# How a nanobody meets a SinR family protein

## The two sequences

The target is a SinR family protein from Cystobacterineae; the sequence may be one domain of it.

Target: MFYVTYDLRAPGKNYESLWGRLAALGAKRVLESVWAVSVTGTATDVYNHLVPYIDNNDRLLVVNSADSTWTGRTVLADPRTV

The binder is a nanobody, a single antibody domain that reaches its target mainly through three loops, CDR1 to CDR3.

Starting binder: QVQLVESGGGSVQAGGSLRLSCAASGRTFSTYDMAWFRQAPGKERENVAVIASSSRLLYYAESVKGRFTISRDNAKNTVYLQMNSLKPEDTAVYYCAAADPNGRIYEGGYDADYWGQGTQVTVSS

A model of the two together, with the target as the first chain:
Amino acid sequence: MFYVTYDLRAPGKNYESLWGRLAALGAKRVLESVWAVSVTGTATDVYNHLVPYIDNNDRLLVVNSADSTWTGRTVLADPRTV
Amino acid sequence: QVQLVESGGGSVQAGGSLRLSCAASGRTFSTYDMAWFRQAPGKERENVAVIASSSRLLYYAESVKGRFTISRDNAKNTVYLQMNSLKPEDTAVYYCAAADPNGRIYEGGYDADYWGQGTQVTVSS
């Protein structure tokens, strides 16, 4: 399972294509800027699938959560210690 | 714009196999993420499998992992669902779906632009 998180930084850009592409993979939106997606593939494959739909100044992070150990309802900070 | 036509449904005994096909019309099949959904009577439609346009990302529902295989042939504009070790709980209408990633509005849940009319799969014990 992967977590996809982003900072969208282009005011006025239409990001519905980004969100639609995530939804089409069966991804679920967990927070306004965090999605969970359960696909076979690599984090790089997920990143490359999404990167055409963000602006150059946007930030995108894909995390492979192989152990899937996380908790939270109102996520505040990194729950796994950094 | 894009029409999706499923085929290969039918009746089979438990433990049997079926292969569903979905023929797509339209010039942009290779750019779409393709999926299979199913709906049993009295249940909500559920996502069964997805194959990304790149074919490098695959999704399977937990209930079908190891039994079902999604694949695509971009030269034939066709997506397949190979269903092995079928169980009576796999009985449903199976729908092919396609998502065009450009110009989409997200409204929650699975978001697909085009749907087929469905093909019945019936698995008897």

Residues are numbered sequentially along each chain, not by an antibody numbering scheme.

## The site

Nothing here has been measured: the structures and every effect on binding are computed predictions.

The binder covers two helical stretches of the target and the strands and loops beside them. One helical stretch runs from Glu16 to Leu25 and offers Trp19, small residues (Gly20, Ala23, Ala24) and the positive Arg21. The other offers Asp45, Val46 and His49.

In the starting model, the binder's Asp33 (CDR1) forms a salt bridge with target Arg21. In CDR2, Arg56 pairs with target Asp45, Leu57 packs against Asp45, Val46 and His49, and Leu58 hydrogen-bonds through its backbone to Thr40. CDR3 lies along the first helical stretch, with Ile105 on Glu16, Tyr106 on Trp19 and Ala23, and Tyr110 on Ala24.

## CDR3 along the first helical stretch

Step 1 makes Ala52→Ile + Arg104→Pro + Ile105→Met. The combination is a poorer predicted binder than the starting design, which stays the current lead. In that lead, Ala52 (CDR2) only grazes target His49, Arg104 lies lightly against Ser17 and Gly20, and Ile105 packs on Glu16. The variant's modelled placement is too uncertain to compare contacts, so the cause stays open and no single mutation can be blamed.

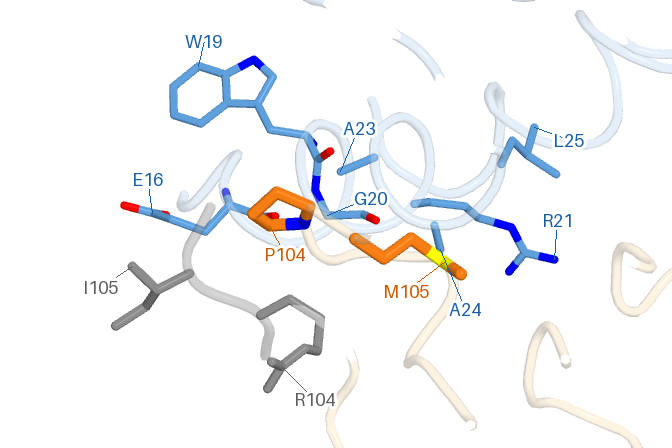
Ala52→Ile + Arg104→Pro + Ile105→Met, showing positions 104 and 105 laid onto the earlier design's pose, with the old side chains gray, the new ones orange and target residues including Glu16, Gly20 and Arg21 blue. The close-ups each come from a single predicted structure, whose polar contacts are dashed; some don't hold up in repeat predictions, and the text doesn't count them.

Step 2 makes Ser55→Gly + Ile105→Met + Tyr106→Ser. The modelled interaction gets much stronger, and all three mutations carry forward. Residue 55 (CDR2) has no steady target contact before or after. Met105 now packs on target Gly20, Arg21 and Ala24, while Ser106 gives up Tyr106's packing on Trp19 and Ala23 for a light touch on Glu16 and Gly20. The backbones of Asp100 and Gly103 gain hydrogen bonds to Arg21. Perhaps a smaller residue 106 lets CDR3 settle closer, but the three changes are not separated here.

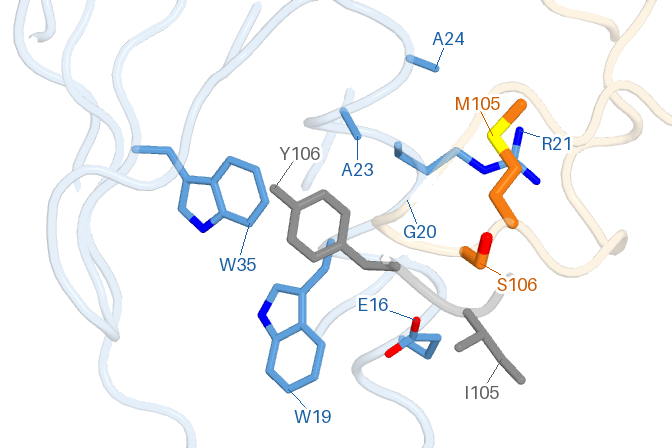
Tyr106→Ser and Ile105→Met beside target residues including Trp19, Gly20, Arg21 and Ala24.

Step 3 makes Arg56→Lys + Asp100→Lys + Glu107→Val. Predicted binding is much weaker, and the current lead stands. Lys56 still packs on target Asp45, but Lys100 loses the backbone hydrogen bond to Arg21. In the lead, Glu107 forms a salt bridge with target Arg29, packs on Trp19 and Trp35, and hydrogen-bonds through its backbone to Glu16; Val107 keeps none of this. Valine has no charge to offer Arg29, a likely part of the loss, though the mutations came together.

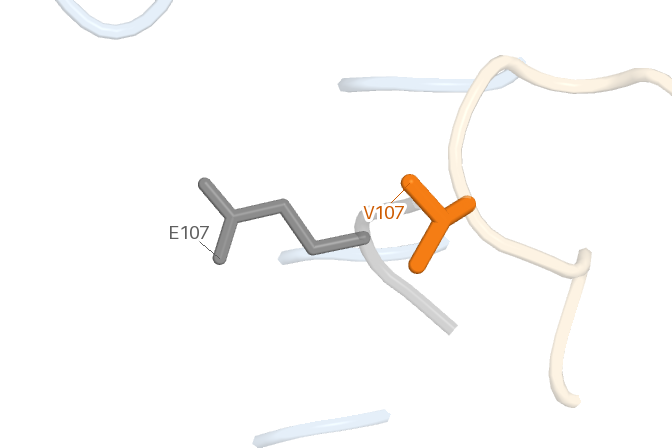
Glu107→Val, with the old binder laid onto the new pose and no target residue close enough to be drawn.

## CDR2 beside His49, and CDR3 residue 104

Step 4 makes a single mutation, Ala52→Ile. It is predicted to strengthen binding and becomes part of the current lead. Ala52 only brushed target His49, whereas Ile52 packs against it. The larger greasy side chain probably fills space that alanine left open. The gain comes even though the Asn47 side chain loses a hydrogen bond to the backbone of Ala24, and the Glu107 backbone loses one to Glu16.

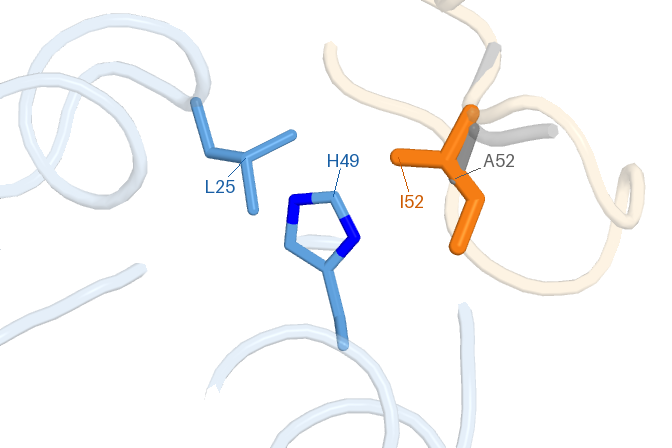
Ala52→Ile beside target Leu25 and His49.

Step 5 makes Arg104→Pro, which leaves predicted binding about the same; the current lead is kept. Neither side chain has a steady contact with the target, which fits the flat result. Elsewhere, the binder's Lys65 gains a hydrogen bond to target Ser38 while Met105 loses its packing on Ala24.

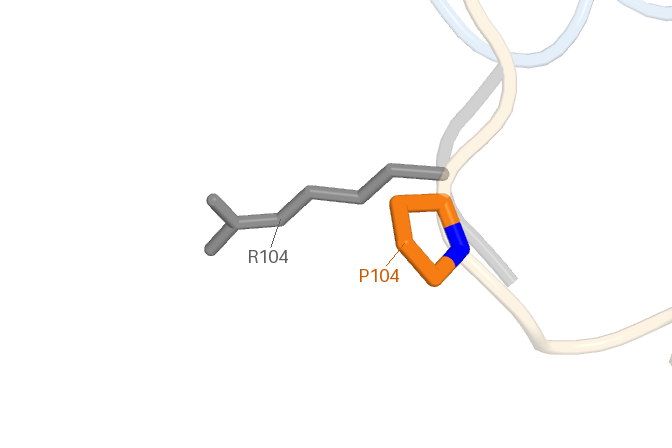
Arg104→Pro, with no target residue close enough to be drawn.

Step 6 makes Ile52→Val + Leu57→Tyr + Tyr110→Glu. The trio is predicted to destabilize the complex severely and is not kept. In the lead, Ile52 packs on target His49, Leu57 on Asp45, Val46 and His49, and Tyr110 on Ala24. The variant has no trustworthy modelled placement, so its contacts cannot say which replacement does the harm.

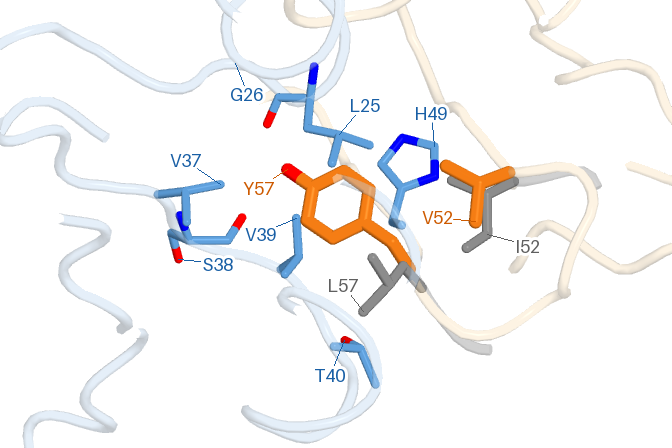
Leu57→Tyr and Ile52→Val laid onto the earlier design's pose, near target residues including Leu25, Thr40 and His49.

Step 7 makes Ile52→Leu alone. The variant is a far poorer predicted binder, so Ile52 stays. Leucine and isoleucine are equally greasy and equal in size, so the difference presumably lies in side-chain shape. The model cannot confirm this, because the leucine variant is not placed reliably against His49.

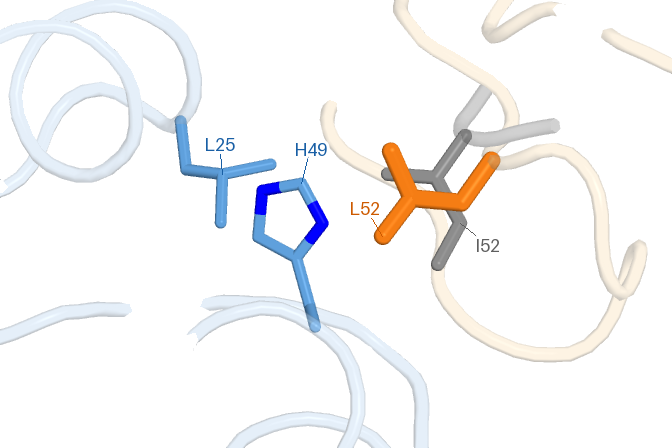
Ile52→Leu beside target Leu25 and His49.

## CDR2 residue 56 against Asp45

Step 8 makes Arg56→Gly. The modelled interaction gets weaker, and the current lead is unchanged. Arg56 packs on target Asp45; Gly56 leaves only light touches on Thr40, Gly41 and Asp45. Glycine has no side chain to cover the acidic residue and no positive charge to complement it, a plausible reason for the loss. A regained hydrogen bond from the Asn47 side chain to the backbone of Ala24 does not make up for it.

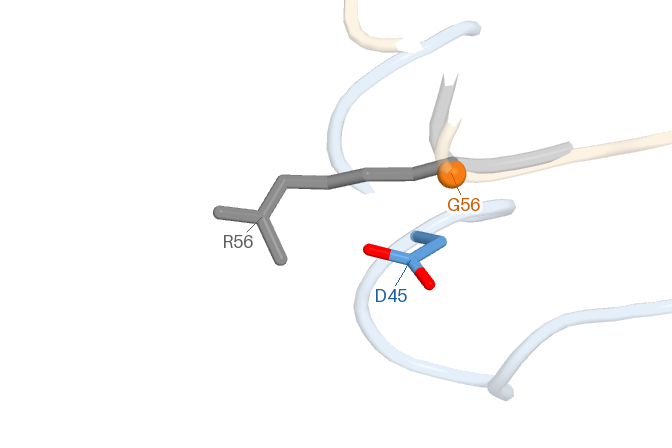
Arg56→Gly beside target Asp45.

Step 9 makes Val50→Asn + Arg56→Gly + Gly109→Ala. Predicted binding is much weaker, and none of the three is kept. In the lead, Val50 (CDR2) lightly touches target Ala24 and Leu25, and Gly109 (CDR3) lightly touches Gly20, Ala23 and Ala24. Arg56→Gly is already unfavorable alone, so it may contribute. The variant's placement is too uncertain to apportion the rest.

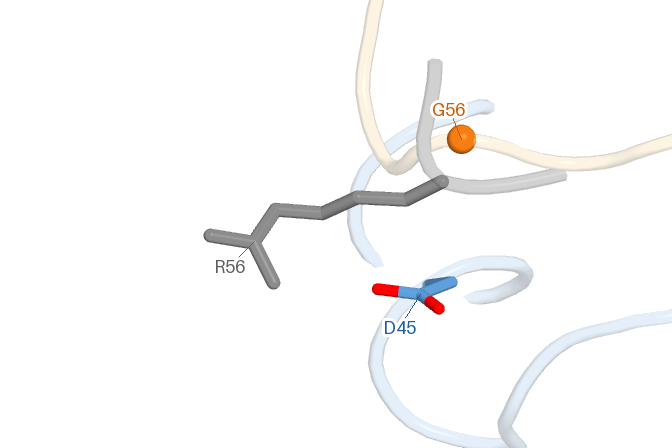
Arg56→Gly, from the triple mutant, beside target Asp45.

## CDR3 near Arg21 and Tyr53

Step 10 makes Pro101→Val. It is predicted to stabilize the complex, and Val101 joins the current lead. The backbone of Pro101 hydrogen-bonds to target Arg21 and Tyr53; that of Val101 keeps only the bond to Tyr53. The listed contacts therefore do not explain the improvement.

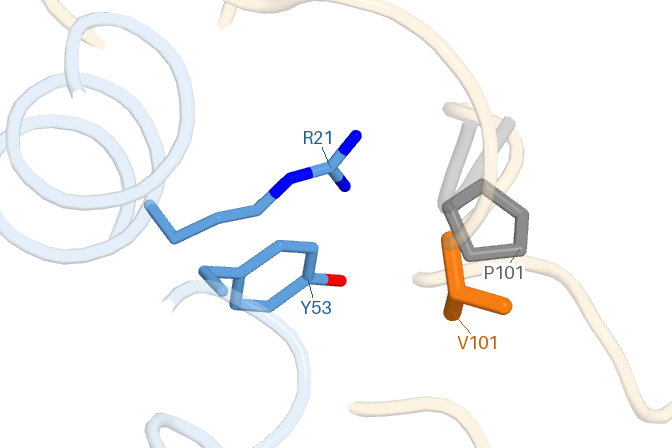
Pro101→Val beside target Arg21 and Tyr53.

Step 11 makes Val101→Pro + Gly103→Glu + Tyr110→Phe. This is a poorer predicted binder, and the lead stands. Pro101 keeps the backbone bond to target Tyr53, and Phe110 still packs on Ala24. However, the backbone hydrogen bonds from residues 100 and 103 to Arg21 both disappear. Their loss may account for some of the weakening, as may the return of proline, which is also the weaker choice in the single swap.

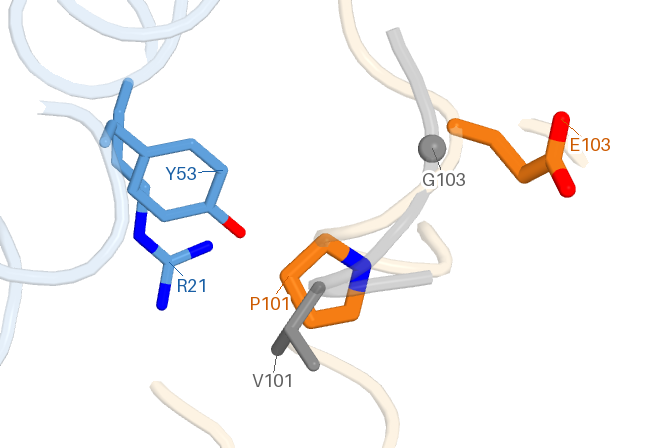
Val101→Pro and Gly103→Glu beside target Arg21 and Tyr53.

Step 12 makes Tyr59→Phe + Gly103→Lys + Tyr110→Glu. It is predicted to weaken binding greatly, and the lead is retained. Phe59 (CDR2) packs on target Leu25 and Gly26 just as Tyr59 does, and Lys103 keeps the backbone bond to Arg21. Glu110, by contrast, loses the packing on Ala24. A charged side chain probably suits that nonpolar neighbor poorly, although the other two mutations are not cleared.

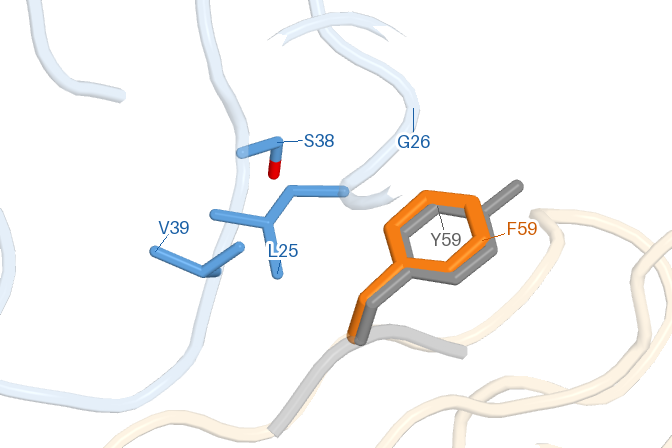
Tyr59→Phe beside target Leu25, Gly26, Ser38 and Val39.

Step 13 makes Ser106→Tyr. The modelled interaction becomes far weaker, and Ser106 remains. Serine only grazes target Glu16 and Gly20, yet tyrosine finds no steady contact at all. The backbone bonds from Asp100 and Gly103 to Arg21 vanish, as does Met105's packing on Gly20. The bulk of tyrosine probably disturbs how the rest of CDR3 sits.

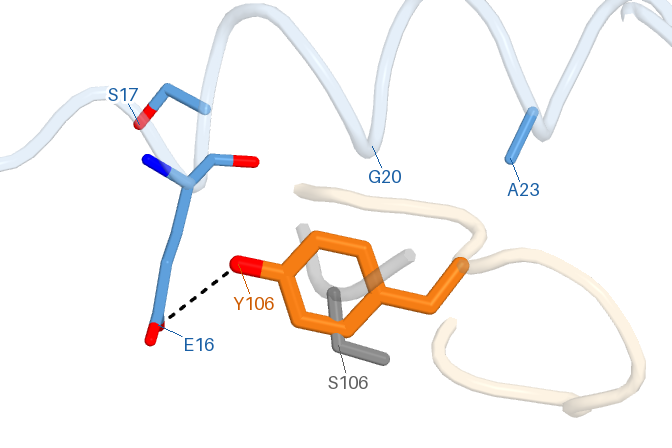
Ser106→Tyr beside target Glu16, Ser17, Gly20 and Ala23.

## CDR2 residue 52 and CDR3 residue 105

Step 14 makes Ile52→Leu again, now with Val101 in the background. Predicted binding is again much weaker, and Ile52 stays. As before, the leucine variant has no dependable placement, so its contacts offer no explanation beyond the difference in shape.

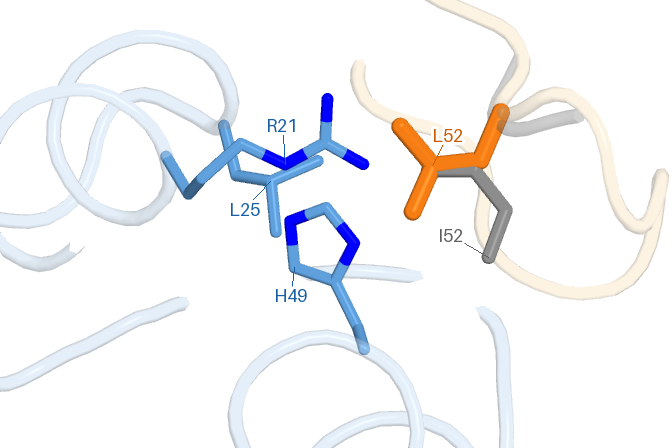
Ile52→Leu, with Val101 in the background, beside target Arg21, Leu25 and His49.

Step 15 makes Met105→Ile. The result is a far poorer predicted binder, and methionine is kept. Met105 packs on target Gly20, Arg21 and Ala24; Ile105 only skims Gly20 and Ala24. Asp100 loses its backbone bond to Arg21, and Glu107 loses both its packing on Trp19 and its salt bridge with Arg29. Methionine's longer side chain likely reaches the helix better.

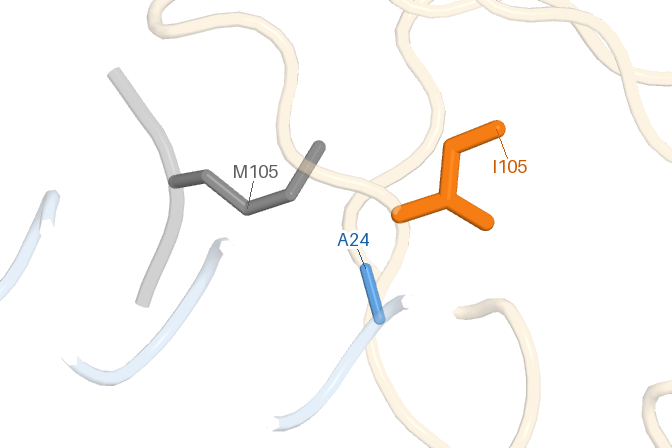
Met105→Ile beside target Ala24, with the old binder laid onto the new pose.

Step 16 makes Arg56→Val + Val101→Pro + Met105→Ile. The combination is predicted to destabilize the complex strongly, and the lead does not change. Val56 still packs on target Asp45, and Pro101 bonds through its backbone to both Arg21 and Tyr53. Ile105 keeps Gly20 and Arg21 but loses Ala24, while Glu107 again loses Trp19 and Arg29. Met105→Ile is costly alone and probably matters here too, though the shares cannot be separated.

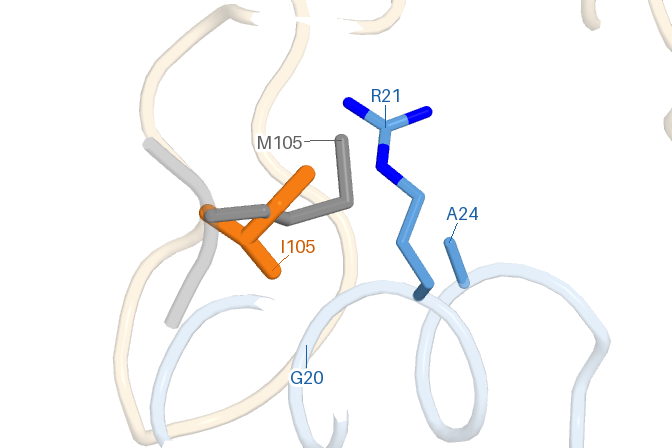
Met105→Ile, from the triple mutant, beside target Gly20, Arg21 and Ala24.

## The final design

The overall best is the lead from step 10, carrying Ala52→Ile, Ser55→Gly, Pro101→Val, Ile105→Met and Tyr106→Ser. It is a far stronger predicted binder than the starting design.

Final binder: QVQLVESGGGSVQAGGSLRLSCAASGRTFSTYDMAWFRQAPGKERENVAVIISSGRLLYYAESVKGRFTISRDNAKNTVYLQMNSLKPEDTAVYYCAAADVNGRMSEGGYDADYWGQGTQVTVSS

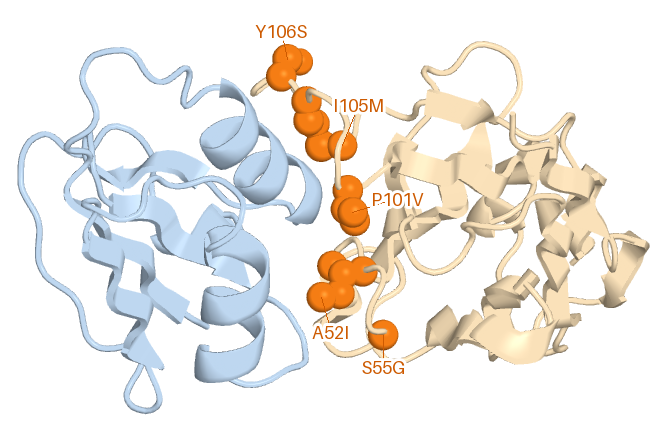
The whole final complex, with the target pale blue, the binder pale orange and the side chains that differ from the start shown as orange spheres.

## What this target wants from a binder

The predictions favor a snug, nonpolar CDR2 contact at His49. Isoleucine at 52 does better than alanine or leucine there; valine was seen only in a losing combination. Leu57 packs beside it, and its one replacement, tyrosine, was also part of a losing group. At 56, arginine over Asp45 is favored over glycine, while lysine and valine remain unresolved because they were never tried alone.

Along the first helical stretch, the predictions favor methionine at 105 and a small serine at 106; isoleucine and tyrosine, respectively, are costly when swapped back alone. Valine is preferred to proline at 101, for reasons the contacts do not show. Residue 104 tolerates arginine or proline.

Other lessons are more tentative. An acidic residue at 107 suits Arg29, and an aromatic one at 110 suits Ala24, so it seems wise to avoid valine at 107 and glutamate at 110. Keeping the backbone bonds of residues 100 and 103 to Arg21 also looks worthwhile. Evidence for these points comes from combined mutations, as does Ser55→Gly, whose own effect is unknown.